Scientist: The target is a thiol:disulfide interchange protein from an Alphaproteobacteria bacterium.

Target sequence: MKKWQFVLAGALVSLNAFAAPMTIDVKTLPMDLSFERVKGDGSRNMYLFCDLDCSHCQRTESFLHSLDNVKIHTFVMPVASYHPDAPRKTNAIWCSEDKVKAWQEWYDMRALPADAKDCAAPLEKIDEYAHGQGIYLPAVIFEDGTTYTAEDFIYATRTPEMLKSLLDEHSAKKK

Starting binder: MEREFTPEQEKFYEAFERAFEKGDFSGFAPPLQTDEDFEAFFAFARNYADQMTDNPEEKKDILEFFFYI

Predicted complex (target, then binder):
Amino acid sequence: MKKWQFVLAGALVSLNAFAAPMTIDVKTLPMDLSFERVKGDGSRNMYLFCDLDCSHCQRTESFLHSLDNVKIHTFVMPVASYHPDAPRKTNAIWCSEDKVKAWQEWYDMRALPADAKDCAAPLEKIDEYAHGQGIYLPAVIFEDGTTYTAEDFIYATRTPEMLKSLLDEHSAKKK
Amino acid sequence: MEREFTPEQEKFYEAFERAFEKGDFSGFAPPLQTDEDFEAFFAFARNYADQMTDNPEEKKDILEFFFYI
């Protein structure tokens, strides 16, 4: 008897297996609830919604070194039910003297700054915005508003080249 | 329905079960560096969901879980 129940779906997914993307008006983004990293001349914008303990976000972070000429805006969204310590770690980074450095040191070295006493990351406000827009983790938004969330994000950004191509395609300013 | 994983899928299963037992998926980071790695991981996730339930809605919930960890 053939083992139909253990036969994997066919060959590798073709390059065009993307679900249809959604669109968000980037002017609505609560930019004061984010932090910014600048690559090269910073002429383009890309927006990330990520949990620092999500493996897919950790992979996407490793792709960012291949990007250039972009500002990367990050909205932190720890999911305590899957990552019990993520809210504490996120708050420590957000409340540090240098969020960008602390965020990068977490990914590079798994290093964390001290816990904060009198500062709280705006996690509830970020979560309310994201879910109000239909943004679920992990997510990326490009300058033209093109948005990939959850499964769509994971499949659309499997390689550094795919992420770079999406950035290039969706960052053309109106001319 | 019997549980059966390839040797590669057994590695994913063992890592997943350890994280699940702890109630903590922090640091569950499969080595997904190529398109082949991604396909292997999500083939595991689909096979796992199929072995856990026959209910399509429950399969969807299980697969969505693998998008968040």

Colleague: Every structure and binding outcome here is a computed prediction, and none has been measured.

Scientist: What does N47P do in the binder's second helix?

Colleague: Predicted binding is weaker. N47 has no stable contact with the target, yet with proline the complex cannot be modelled reliably. Proline lacks the backbone hydrogen a helix needs, so it may disturb the fold.

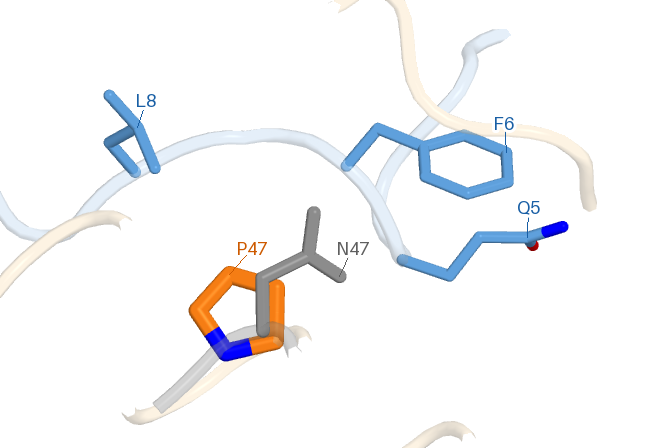
N47P near target Q5, F6 and L8, with the old side chain gray, the new one orange and target residues blue. These views use one predicted model apiece and draw its polar contacts as dashes; the discussion ignores those that don't recur across predictions.

Scientist: And A29Q, in the loop before that helix?

Colleague: It ranks higher and becomes the incumbent. Alanine only grazes target S55. Glutamine rests against it and hydrogen-bonds to target Q58 and the backbone of target D53. That longer, polar reach seems to outweigh binder L32 losing contact with target R59.

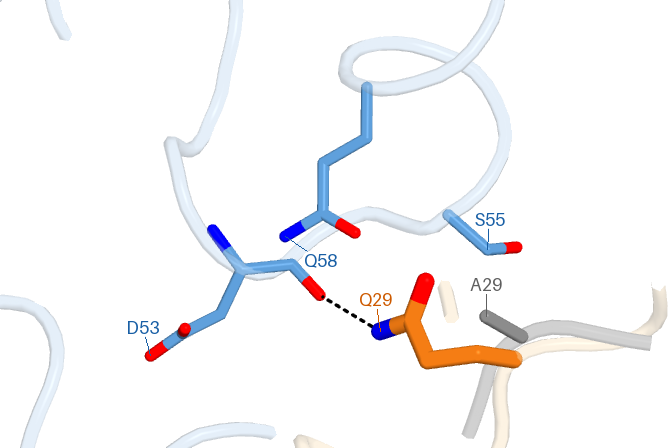
A29Q with target D53, S55 and Q58.

Scientist: How does F67L fare in the third helix?

Colleague: It is a far poorer predicted binder. Phenylalanine lies against target A150, E151 and I154, and leucine keeps only the last two. Binder F38 gains contact with target Y155, but these small changes hardly explain so large a drop.

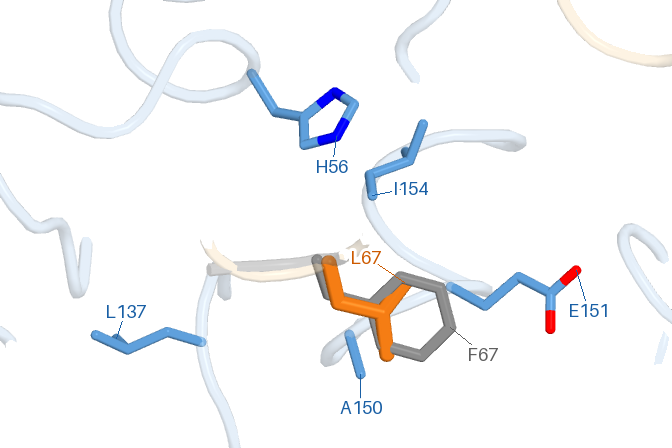
F67L with target A150, E151 and I154.

Scientist: What about I62T in the same helix?

Colleague: The ranking is essentially unchanged, so the incumbent stays. Isoleucine touches target W4, while the smaller, polar threonine finds no lasting partner. That hydrophobic contact appears dispensable.

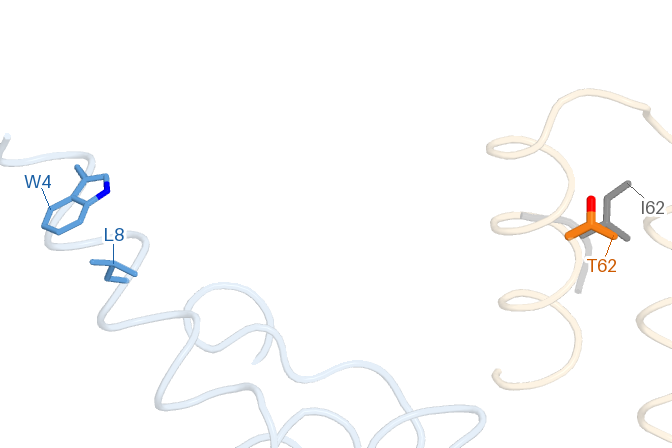
I62T near target W4 and L8.

Scientist: And reversing a nearby charge with E64R?

Colleague: Predicted binding is about the same. Glutamate has no consistent target contact, whereas arginine lies against target Y136 in a shifted pose. The new contact brings no net benefit, and E64 stays.

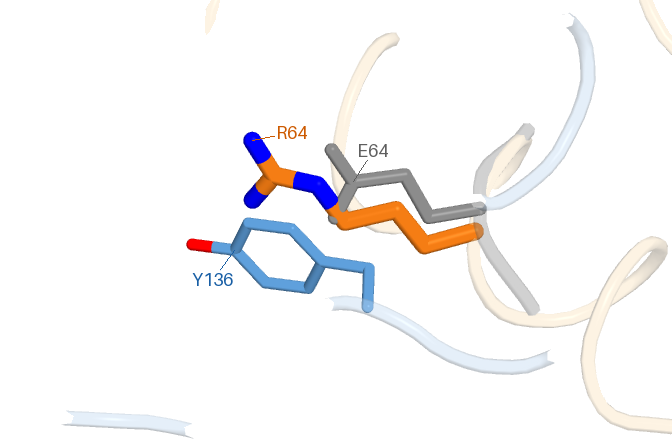
E64R with target Y136.

Scientist: What happens with D24A in the loop and D61R in the third helix?

Colleague: The pair is strongly disfavored by the calculation. In the incumbent, D24 sits against target P84, and D61 just brushes target L8 and L12. With both acids replaced, no dependable pose emerges, and neither substitution can be singled out.

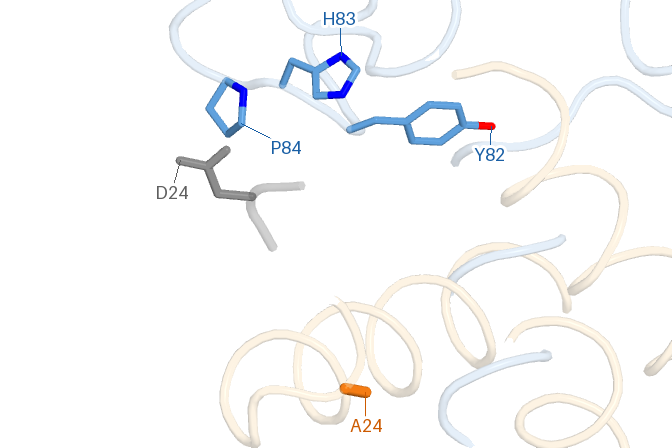
D24A near target Y82, H83 and P84.

Scientist: How about F42L in the second helix?

Colleague: It ranks level with the incumbent and is not kept. Phenylalanine touches target I154 and Y155, leucine only Y155. Binder Q29 loses its bond to target Q58, but binder L32 gains target S55 and R59, and binder Q33 bonds to target S62. These changes may offset each other.

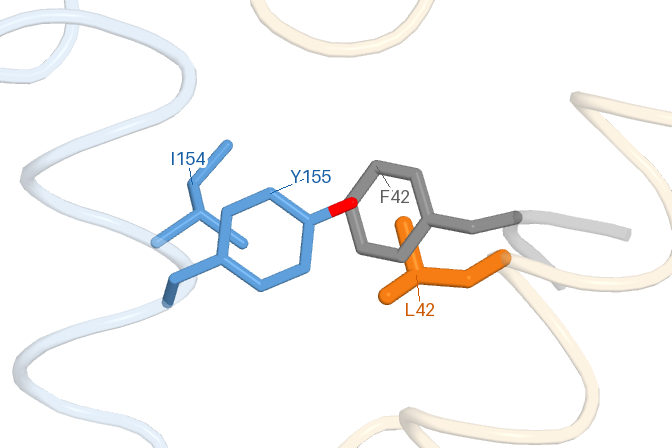
F42L with target I154 and Y155.

Scientist: And E17Y in the first helix, together with I62M?

Colleague: The calculation has no real preference, so the incumbent holds. E17's salt bridge to target K3 disappears, as do contacts with target W4 from binder positions 48, 52 and 62. The pose moves, and binder Y68 meets target V79. The target's N-terminal stretch seems to contribute little.

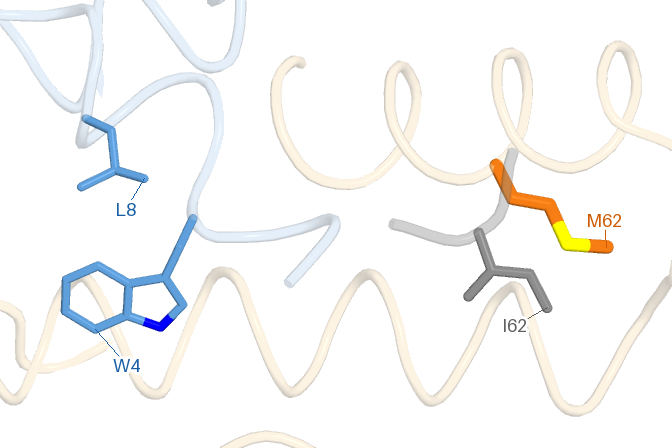
I62M near target W4 and L8.

Scientist: What do E64L and Y68S do together in the third helix?

Colleague: They are predicted to boost binding, and both enter the incumbent. Leucine gives position 64 a hydrophobic contact with target Y136. Serine retains tyrosine's contacts with target Y82 and L137 and adds a hydrogen bond to Y82. As the pose adjusts, binder I69's backbone bonds to target H83. Less bulk may allow a closer fit, but the credit belongs to the pair.

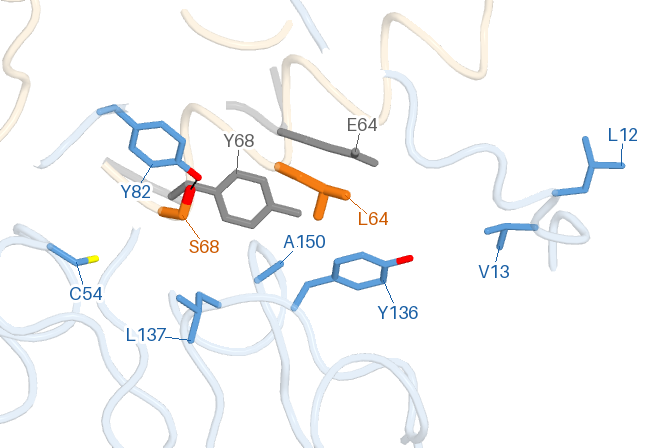
Y68S and E64L with target Y82, Y136 and L137.

Scientist: What about R46P in the second helix?

Colleague: It ranks lower. Arginine forms a salt bridge with target E151, which proline cannot replace. The binder shifts, losing the bonds from its S68 to target Y82 and its I69 to target H83. Both the lost charge and helix strain could contribute.

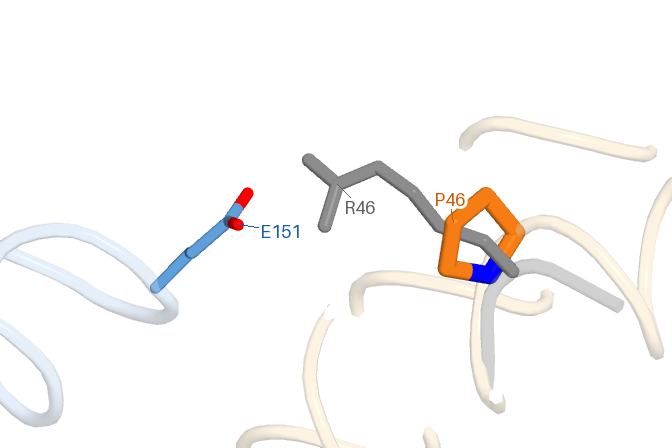
R46P with target E151.

Scientist: And F20V in the first helix?

Colleague: Predicted binding holds steady, and F20 stays. Neither side chain consistently reaches the target. Binder S68 loses its hydrogen bond to target Y82, which suggests that bond is not essential.

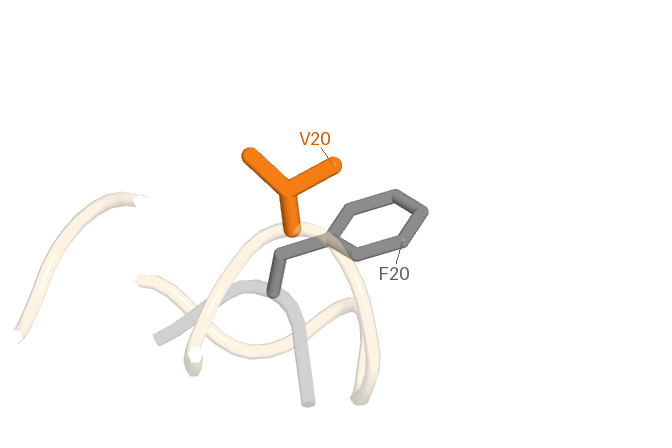
F20V, with no target residue close enough to be drawn.

Scientist: How does F38Q do in the second helix?

Colleague: It is predicted to diminish binding. Phenylalanine nestles among target R59, I154 and R158. Glutamine hydrogen-bonds to R59 and the backbone of R158 but gives up I154. The pose changes, adding contacts near the target's N-terminus while breaking binder R46's salt bridge and binder Q29's bond to target Q58. Polar bonds seem a poor trade for the ring's broad nonpolar surface.

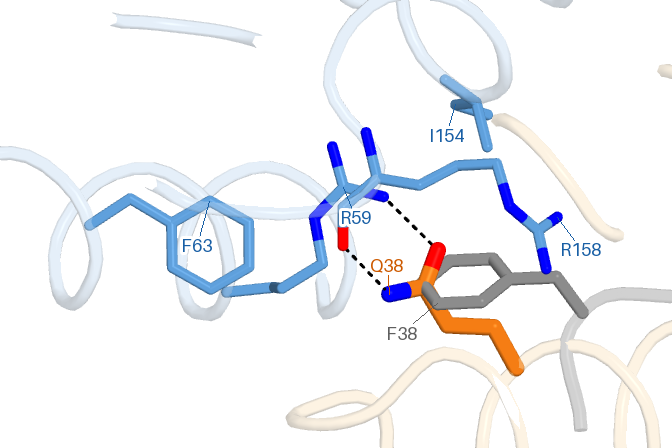
F38Q with target R59, I154 and R158.

Scientist: What about combining F20T with F67I?

Colleague: Predicted binding is much weaker. Position 20 still has no regular target contact, and isoleucine keeps phenylalanine's partners, target A150, E151 and I154. However, the pose shifts, target H56 loses its contacts with binder F41 and F66, and binder S68's hydrogen bond goes. The tolerance of F20V points toward F67I as the cause, without isolating it.

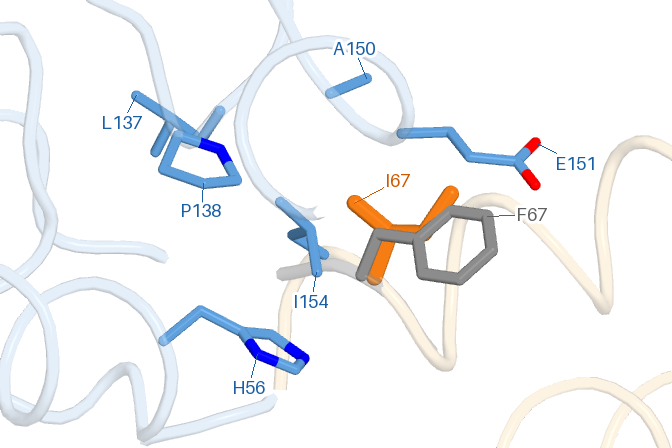
F67I with target H56, A150, E151 and I154.

Scientist: And F67A on its own?

Colleague: This candidate is a better predicted binder and takes over as the incumbent. Alanine touches only target A150, while binder F38 gains side-chain contact and a backbone hydrogen bond with target Y155. Binder Q29 lets go of target S55, and binder I69 of target H83. Perhaps a small, helix-friendly residue lets the binder settle where branched leucine and isoleucine fit awkwardly, though the contacts don't establish that.

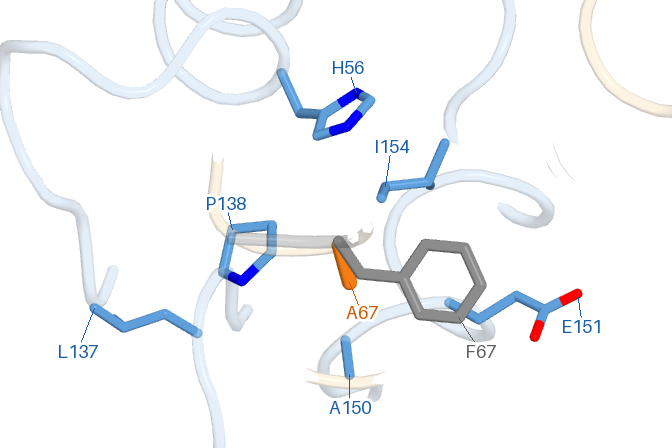
F67A with target A150, E151 and I154.

Scientist: What comes of K22A in the first helix with L64R?

Colleague: They leave the ranking about where it is and are not carried forward. Position 22 has no persistent target contact either way. Arginine keeps leucine's contact with target Y136 and adds a hydrogen bond to it, while binder F38's side chain leaves target Y155.

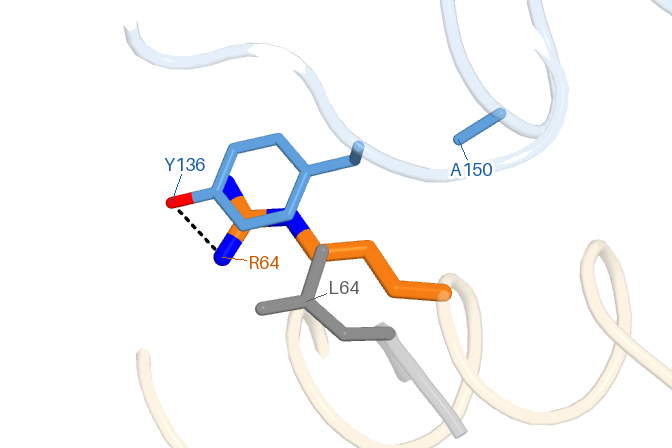
L64R with target Y136 and A150.

Scientist: And F41L in the second helix with F66A in the third?

Colleague: That candidate ranks far lower. F41 rests against target H56, which leucine scarcely reaches, though A66 preserves F66's backbone bond to it. The pose shifts, bringing binder F38 to H56, and binder D24, F25 and S26 lose interactions with target P84, Y82 and D53. The two rings may help position that loop, but their effects cannot be separated.

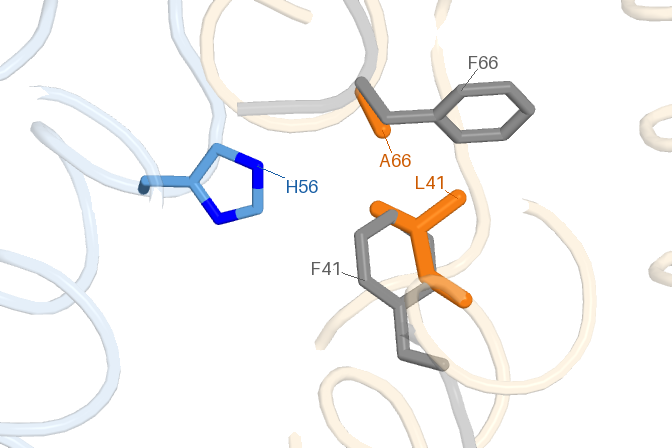
F66A and F41L with target H56.

Scientist: Which design is best overall?

Colleague: The incumbent carrying A29Q, E64L, F67A and Y68S. It is a far better predicted binder than the start, with a confidently modelled interface.

Final sequence: MEREFTPEQEKFYEAFERAFEKGDFSGFQPPLQTDEDFEAFFAFARNYADQMTDNPEEKKDILLFFASI

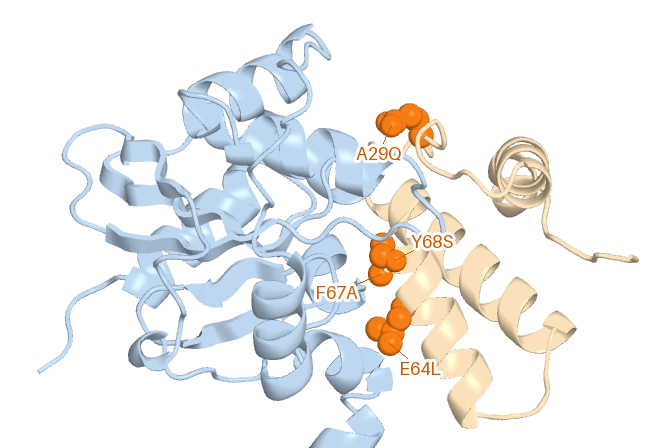
The whole final complex, with the target pale blue, the binder pale orange and side chains that differ from the start as orange spheres.

Scientist: So what does this target want from a binder?

Colleague: The predictions favor an aromatic ring at binder position 38, against target R59, I154, Y155 and R158, with a hydrophobic neighbor at 42, where phenylalanine or leucine serves. Binder D35 and R46 supply opposite charges to target R158 and E151, and a long polar side chain at 29 reaches target Q58.

Binder F25, F65 and I69 surround target Y82, though they are never varied, and F41 and F66 engage target H56. The calculation prefers alanine at 67, and serine at 68 paired with leucine at 64, where arginine also appears tolerable.

It disfavors prolines at 46 and 47, glutamine at 38, branched side chains at 67, and the paired substitutions D24A with D61R and F41L with F66A. Contacts with the target's N-terminal stretch seem to offer little predicted benefit.